The binder covers a surface of a macro domain-containing protein from an unclassified Caudoviricetes phage, where loops and neighbouring helices present a mixture of hydrophobic, polar and charged side chains.

Target sequence: MILKHERLSYKRGLVGNEIFMFTANSTIRANGNLVMGAGCAKSVRDFYQGIDKQFGDKIVNLQEFNTTFVKWKEQWIGAFQTKLHWQKESPLYLVRDGVEKLTRIANERPQWIFHLPCPAVNHGGQSVDDVLPLLEQLPNNVIVYSDK

Starting binder, a 64-residue minibinder: MDEEAILRALKSIIKRQLVETAREAGVSQGGGEDDRLARRMDELYLELIAVRRMIEEVERAKRQ

The predicted pose of the binder on its target:
């Protein structure tokens, strides 16, 4: 992976081979939408109106957990699951699981560029020192953003 | 039903239970219910990881 010492901004434009990712939970509101109420998930929900329903459908209808992708208009947006319940901290086993899946996806699509905020460190309660070693296996078409 | 088919059926059951628990978490009013649901989701997800590992091992053995 490539590490950038800056915060990921969802406001910038993307070319068609770039994917914005955000860190997510697996909690589903009564209306079927994924809970995206804070942090980078809220930014994604605010910029990509209706995308919380699309991610909710991935869980509810397709039973897809961890590292999932939806197409919003002409852009691909990915969810990297760092917790299951939205109120709880991020266990490192979920980061490992998400990294394993993202590694396979990124290796299969070497022409795509994945923009990932460093998982589990802000609202997830994990230290950067514990998380970064887990991310080292990610291919170099994955850019990880850490403003620490 | 062979071992792989049994494991894939178990995987499907675990995933369905995860979805049901995820929806229950979305309507929970907090407190001890949130703690119980969070523990249940973690348990199910760890079981899902274990079953996925078992399927991978069966698939690898079939190629040899």
């Amino acid at each position: 992976m490539i590490l950038k010492h800056e915060r990921l901004s969802y406001k910038r434009g993307l070319v068609g081979n770039e994917i914005f990712m955000f860190t997510a939970n697996s909690t589903i509101r009564a209306n079927g939408n994924l809970v995206m109420g804070a942090g980078c998930a809220k930014s994604v929900r605010d910029f990509y109106q209706g995308i919380d329903k699309q991610f909710g459908d991935k869980i509810v209808n397709l039973q897809e957990f961890n590292t999932t992708f939806v197409k919003w208009k002409e852009q691909w947006i990915g969810a990297f699951q760092t917790k299951l319940h939205w109120q709880k901290e991020s266990p490192l086993y979920l980061v490992r699981d998400g990294v394993e899946k993202l590694t396979r996806i990124a290796n299969e699509r070497p022409q795509w560029i994945f923009h990932l905020p460093c998982p589990a460190v802000n609202h997830g309660g994990q230290s950067v020192d514990d998380v970064l070693p887990l991310l080292e296996q990610l291919p170099n078409n994955v850019i990880v953003y850490s403003d620490k | 039903m062979d071992e792989e088919a049994i494991l894939r059926a178990l995987k499907s059951i675990i995933k369905r239970q995860l979805v049901e628990t995820a929806r229950e978490a979305g309507v929970s009013q907090g407190g001890g219910e949130d703690d119980r649901l969070a523990r249940r989701m973690d348990e199910l997800y760890l079981e899902l990881i274990a079953v996925r590992r078992m399927i991978e091992e069966v698939e690898r053995a079939k190629r040899q």

Every structure and every effect on binding described here comes from computation, and none from measurement. Each variant is compared with its parent, the best design up to that point.

We begin with Lys15Glu + Asp42Lys. The binder's Lys15, in helix 1, rests on the target's Gln63 and Phe65, while Asp42, in helix 2, hydrogen-bonds to the target's Tyr93. The pair is predicted to diminish binding. Glu15 reaches only Gln63, Lys42 touches Tyr93 without the hydrogen bond, and the binder's Tyr45 loses Phe65. Either charge reversal could be responsible.

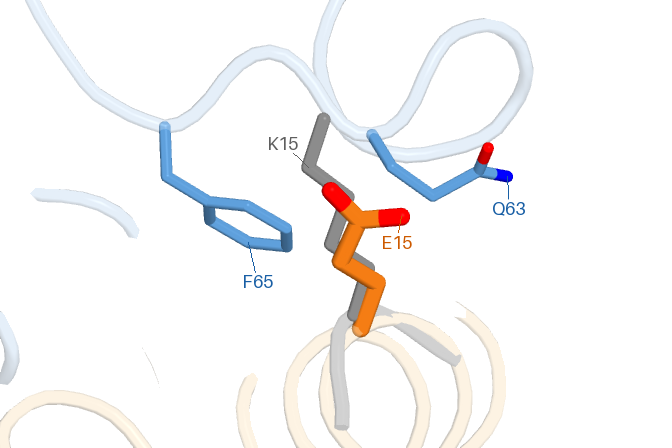
Lys15Glu beside the target's Gln63 and Phe65, with the old side chain gray, the new one orange and target residues blue. Dashes in these pictures mark polar contacts in a single prediction; the text counts only contacts that most of the models share.

Tyr45His alters a helix 2 residue that lies against the target's Phe65, Leu84, Tyr93, Leu94 and Asp97, and hydrogen-bonds to Asp97. Predicted binding is diminished. Histidine keeps that bond and both leucines but loses the two aromatic neighbours, suggesting that the smaller ring fills the site poorly.

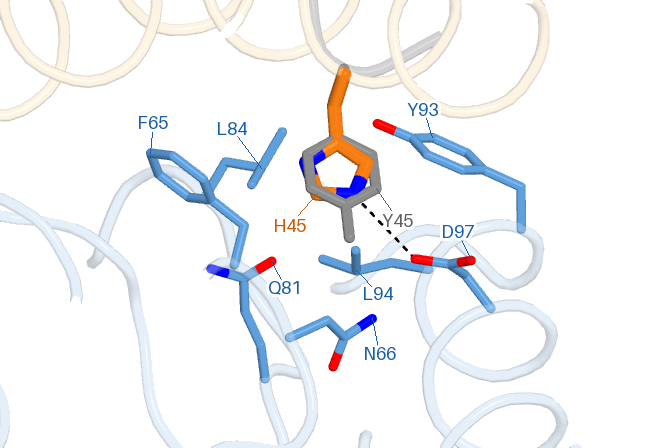
Tyr45His among target residues including Phe65, Leu84, Tyr93, Leu94 and Asp97.

One turn earlier, Met41Gln replaces a side chain touching the target's Ser26, Leu84 and His85. This is predicted to boost binding, and the variant becomes the parent. Gln41 retains only Leu84, so the contacts do not explain the gain, though an amide may suit these partly polar surroundings.

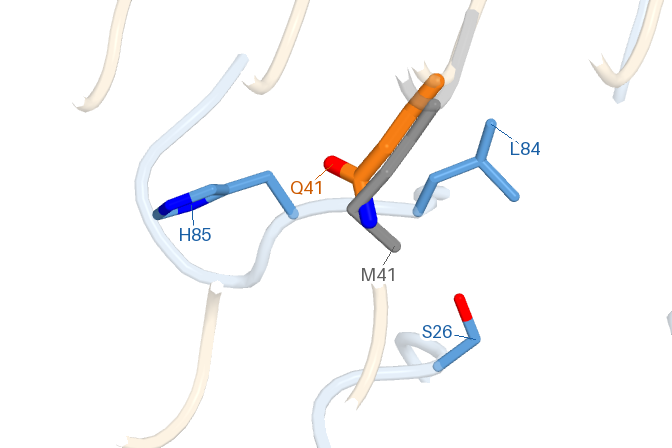
Met41Gln with the target's Ser26, Leu84 and His85.

Ala38Ser adds a hydroxyl to a helix 2 residue lying against the target's Lys88. Predicted binding is essentially unchanged, and the parent stays. Serine makes the same contact, so either small residue seems to fit.

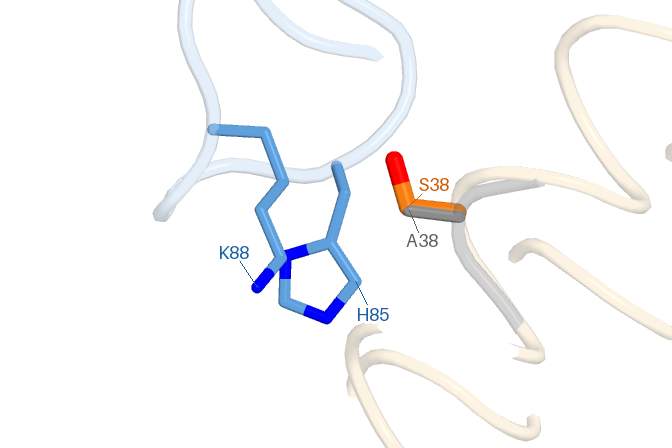
Ala38Ser near the target's His85 and Lys88.

Asp34Arg + Ala38Ser repeats that mutation and also replaces the helix 2 aspartate that hydrogen-bonds to the target's His85. A boost in binding is predicted, and both mutations are carried forward. Arg34 lies along His85 and Gln87 and hydrogen-bonds to the latter. Since Ser38 alone made little difference, the arginine's longer reach over this loop probably accounts for the gain.

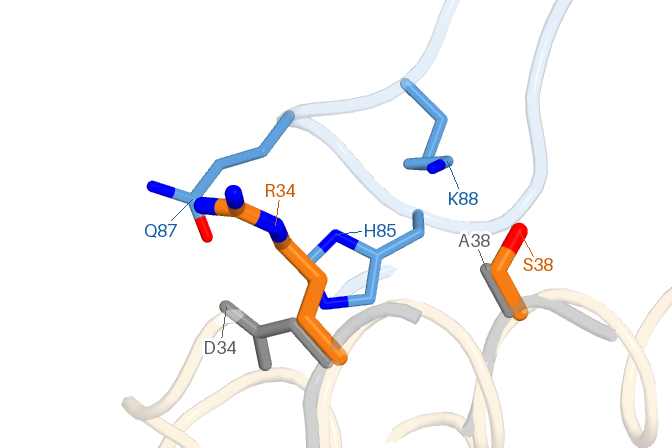
Asp34Arg + Ala38Ser with the target's His85, Gln87 and Lys88.

In Leu18Asp + Asp42Leu, the helix 1 leucine on the target's Phe65 becomes charged, and the hydrogen-bond partner of the target's Tyr93 becomes hydrophobic. The variant is predicted to diminish binding greatly and cannot be placed reliably on the target. A carboxylate against an aromatic ring and a lost hydrogen bond are both plausible costs.

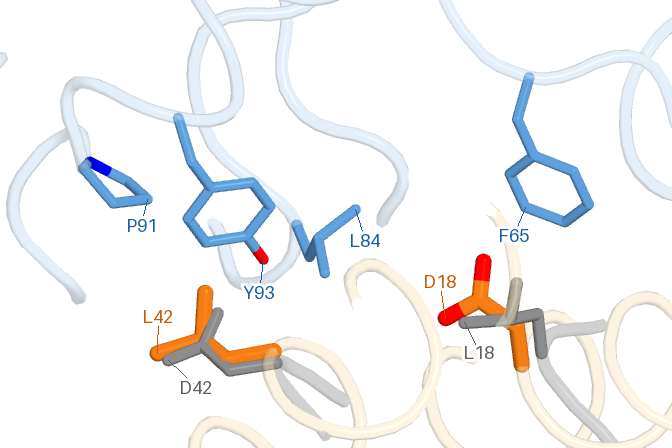
Asp42Leu + Leu18Asp, laid onto the parent's pose, with the target's Phe65, Leu84, Pro91 and Tyr93.

Next comes Val27Met + Leu37Asn + Glu47Met + Arg52Glu. Val27 in the binder's loop and Glu47 in helix 2 have no lasting target contact, while in that helix Leu37 touches the target's His85 and Arg52 forms a salt bridge with its Asp97. The combination is predicted to boost binding and becomes the parent. Glu52 pairs with the target's Lys101, despite sitting near the like charge of Asp97. Asn37 only grazes His85, and neither methionine engages the target. The binder's Gln29 gains a hydrogen bond to His85, while Arg34 loses its bond to Gln87. The new pairings may help, but no single mutation can take the credit.

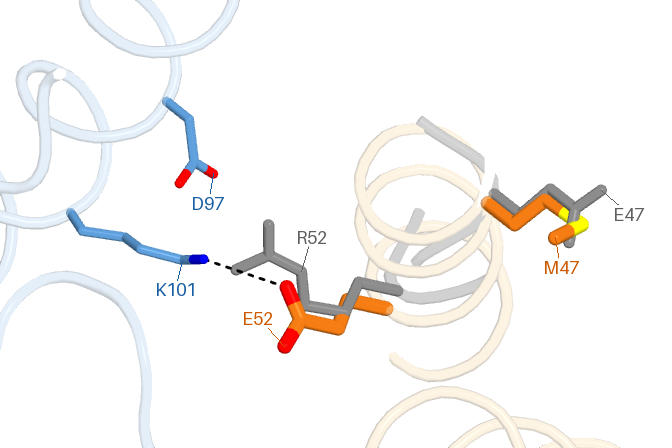
Arg52Glu + Glu47Met with the target's Asp97 and Lys101.

Ala22Val + Arg23Phe changes the end of helix 1, where Ala22 makes a backbone hydrogen bond with the target's Ile28, and Arg23 leans on Ile28 and Val60. Predicted binding is sharply diminished. The old contacts survive, Val22 adds packing on the target's Ile28 and Ile59, and the binder's Glu24 gains contacts too. However, the binder's Val19 loses Ile59, and its Ala25 loses the target's Thr27 and His85. The added bulk may shift the helix out of its seat.

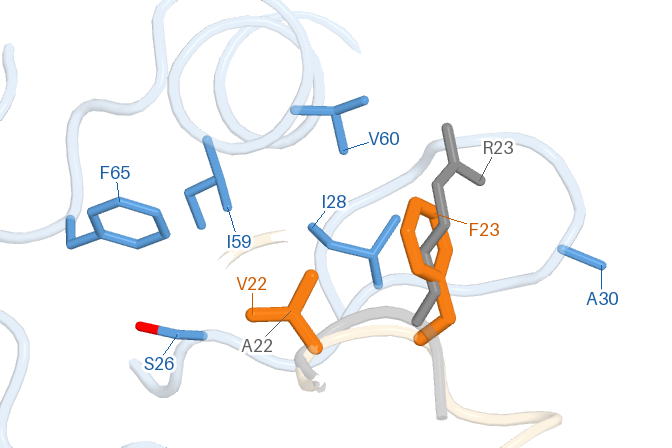
Ala22Val + Arg23Phe among target residues including Ile28, Ile59 and Val60.

Glu52Val + Arg53Glu replaces the partner of the target's Lys101 and a helix 2 arginine that now only brushes the target's Glu100. The prediction is greatly diminished binding, with no dependable binding geometry. Valine cannot form the salt bridge, and Glu53 would probably add negative charge near Glu100.

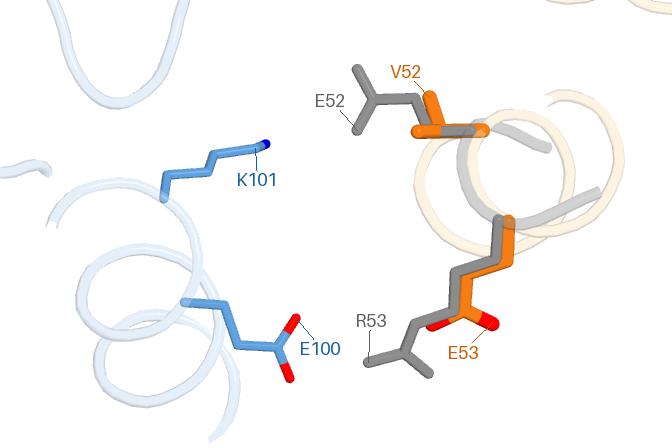
Glu52Val + Arg53Glu, laid onto the parent's pose, with the target's Glu100 and Lys101.

Gln17Leu + Val19Leu + Asp42Glu + Arg53Asp spans both helices. Gln17 has no consistent contact, Val19 nestles against the target's Ile59, Gln63 and Phe65, Asp42 bonds to Tyr93, and Arg53 skims Glu100. Together these are predicted to diminish binding severely, and the binder's placement becomes uncertain. Longer side chains at 19 and 42 may not fit, and Asp53 may repel Glu100.

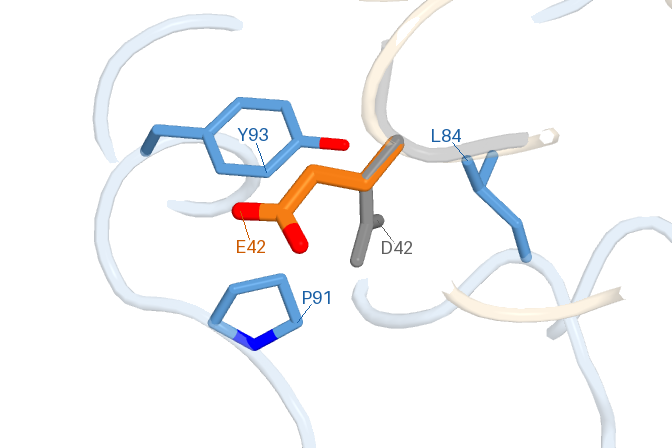
Asp42Glu, laid onto the parent's pose, with the target's Leu84, Pro91 and Tyr93.

Arg34Glu + Gln41Leu + Tyr45Met + Glu56Asp runs along helix 2. On the target, Arg34 covers His85 and Gln87, Gln41 touches Leu84, Tyr45 fills its site and now bonds to both Asp97 and Lys101, and Glu56 pairs with Arg104. Binding is predicted to diminish steeply, and no trustworthy complex emerges. Losing the tyrosine's ring and hydroxyl is a likely cost, though the other mutations may contribute.

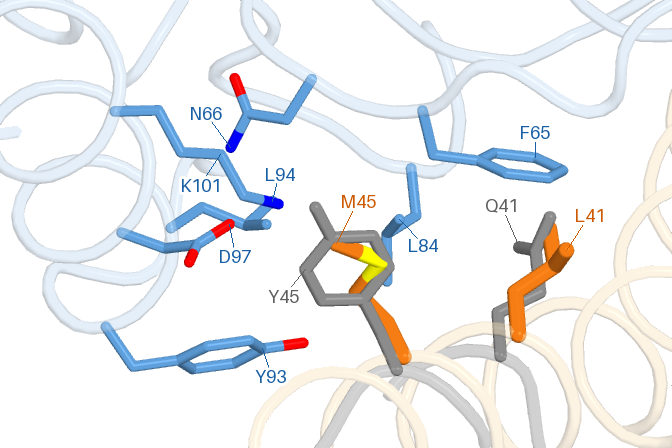
Tyr45Met + Gln41Leu with target residues including Phe65, Leu84, Tyr93, Asp97 and Lys101.

Arg16Gly removes a helix 1 side chain that only grazes the target's Gln63. Predicted binding holds about level, and the parent is retained. Glycine keeps a marginal contact, so the arginine apparently contributes little.

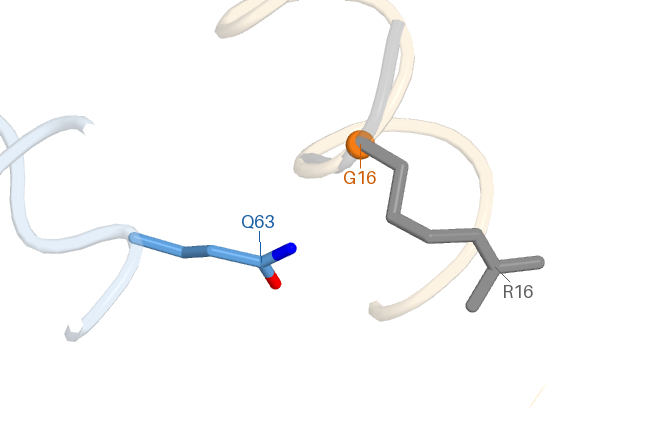
Arg16Gly beside the target's Gln63.

Arg34Leu + Asp35Asn + Gln41Glu + Leu46Ile alters helix 2 residues that respectively meet the target's His85 and Gln87, form a salt bridge with Lys88, touch Leu84 and rest on Tyr93. The set is predicted to diminish binding heavily, leaving the arrangement of the chains unresolved. Neutralising Asp35 and placing a charge beside Leu84 could both hurt, but their effects cannot be separated from the rest.

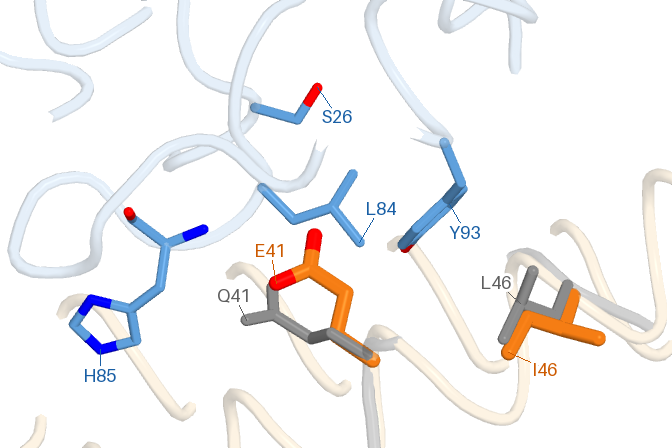
Gln41Glu + Leu46Ile, laid onto the parent's pose, with the target's Ser26, Leu84, His85 and Tyr93.

Lys15Glu + Gln41Leu revisits the lysine, which now hydrogen-bonds to the backbone of the target's Gln63, and the glutamine on the target's Leu84. Predicted binding is much diminished, and the binder finds no well-defined position. Glutamate cannot donate that hydrogen bond, and leucine may suit position 41 poorly. Both have appeared in other unfavourable variants, though never alone.

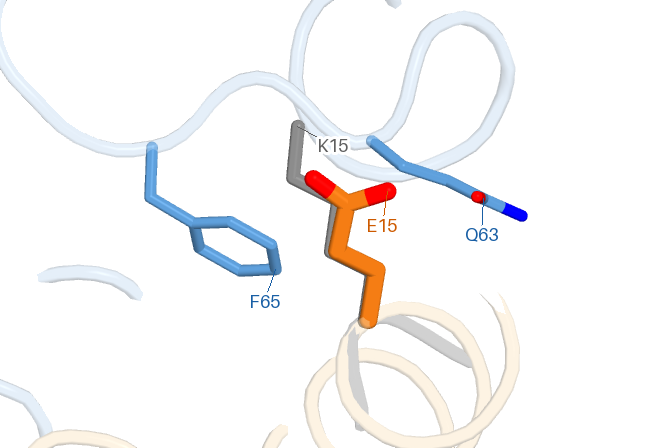
Lys15Glu, laid onto the parent's pose, with the target's Gln63 and Phe65.

Val19Ser puts a hydroxyl where valine meets the target's Ile59, Gln63 and Phe65. This one mutation is predicted to diminish binding drastically. Serine hydrogen-bonds to the backbone of Ile59 but gives up the packing, and the binder's Ala25 and Gln29 lose contacts with the target's Thr27 and His85, respectively. A hydrogen bond seems a poor trade for this hydrophobic fit.

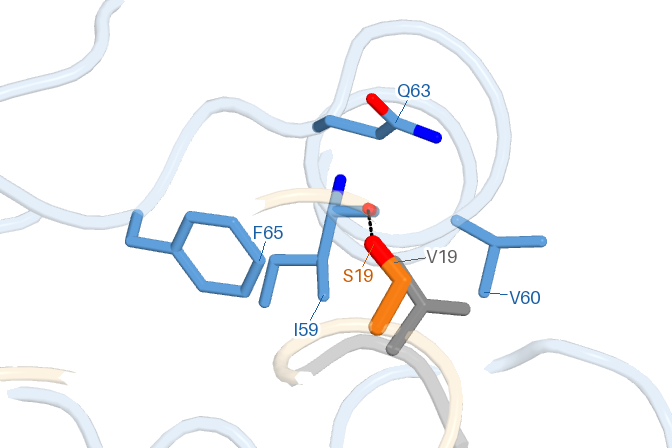
Val19Ser with the target's Ile59, Val60, Gln63 and Phe65.

Asp42Ser + Tyr45Trp changes the partner of the target's Tyr93 and the tyrosine bonded to its Asp97 and Lys101. Greatly diminished binding is predicted, without a credible docked structure. Tryptophan lacks the hydroxyl and may be too broad, while serine may not reach Tyr93.

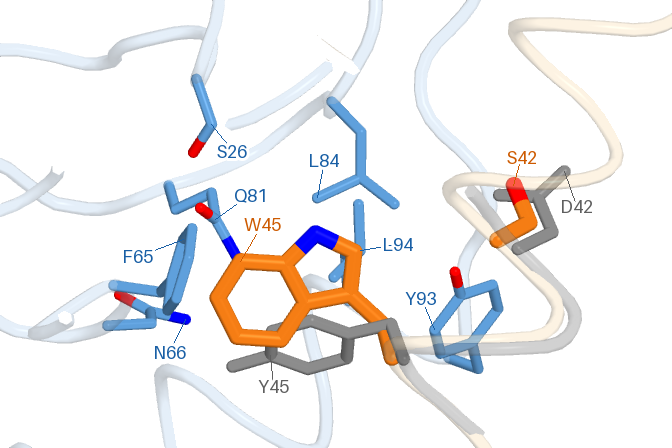
Tyr45Trp + Asp42Ser, laid onto the parent's pose, with target residues including Phe65, Leu84, Tyr93 and Leu94.

The best design is therefore Val27Met + Asp34Arg + Leu37Asn + Ala38Ser + Met41Gln + Glu47Met + Arg52Glu. It is predicted to boost binding greatly over the start, and its interface is modelled with confidence.

Final binder: MDEEAILRALKSIIKRQLVETAREAGMSQGGGERDRNSRRQDELYLMLIAVERMIEEVERAKRQ

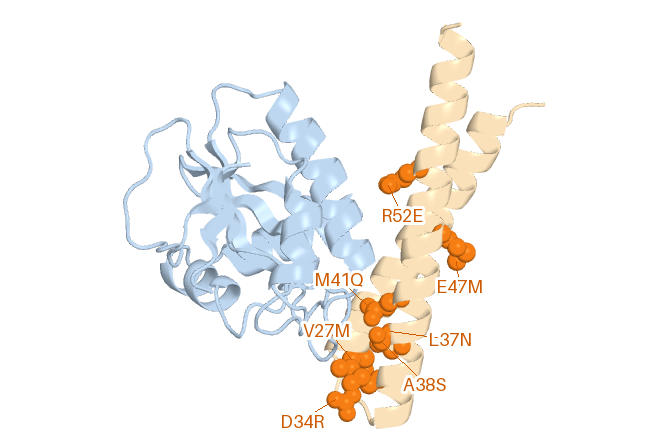
The final complex, with the target pale blue, the binder pale orange and side chains that differ from the start as orange spheres.

The predictions favor a binder with two hydrophobic anchors, each supported by a single mutation: Val19 against the target's Ile59 and Phe65, and Tyr45 among its Phe65, Leu84, Tyr93 and Leu94, bonding to Asp97 and Lys101. They also favor glutamine over methionine at binder position 41, and arginine over aspartate at 34, at least alongside Ser38. Positions 16 and 38 tolerate the changes tried.

Evidence from combined mutations is less certain, but supports keeping the binder's Lys15 on Gln63, Leu18 on Phe65 and Asp42 on Tyr93, with acids at 35, 52 and 56 facing the target's Lys88, Lys101 and Arg104. The changes to avoid are a small polar residue at 19, a smaller ring at 45 and, more tentatively, added hydrophobic bulk at 22 and 23 or an acid at 53 near the target's Glu100.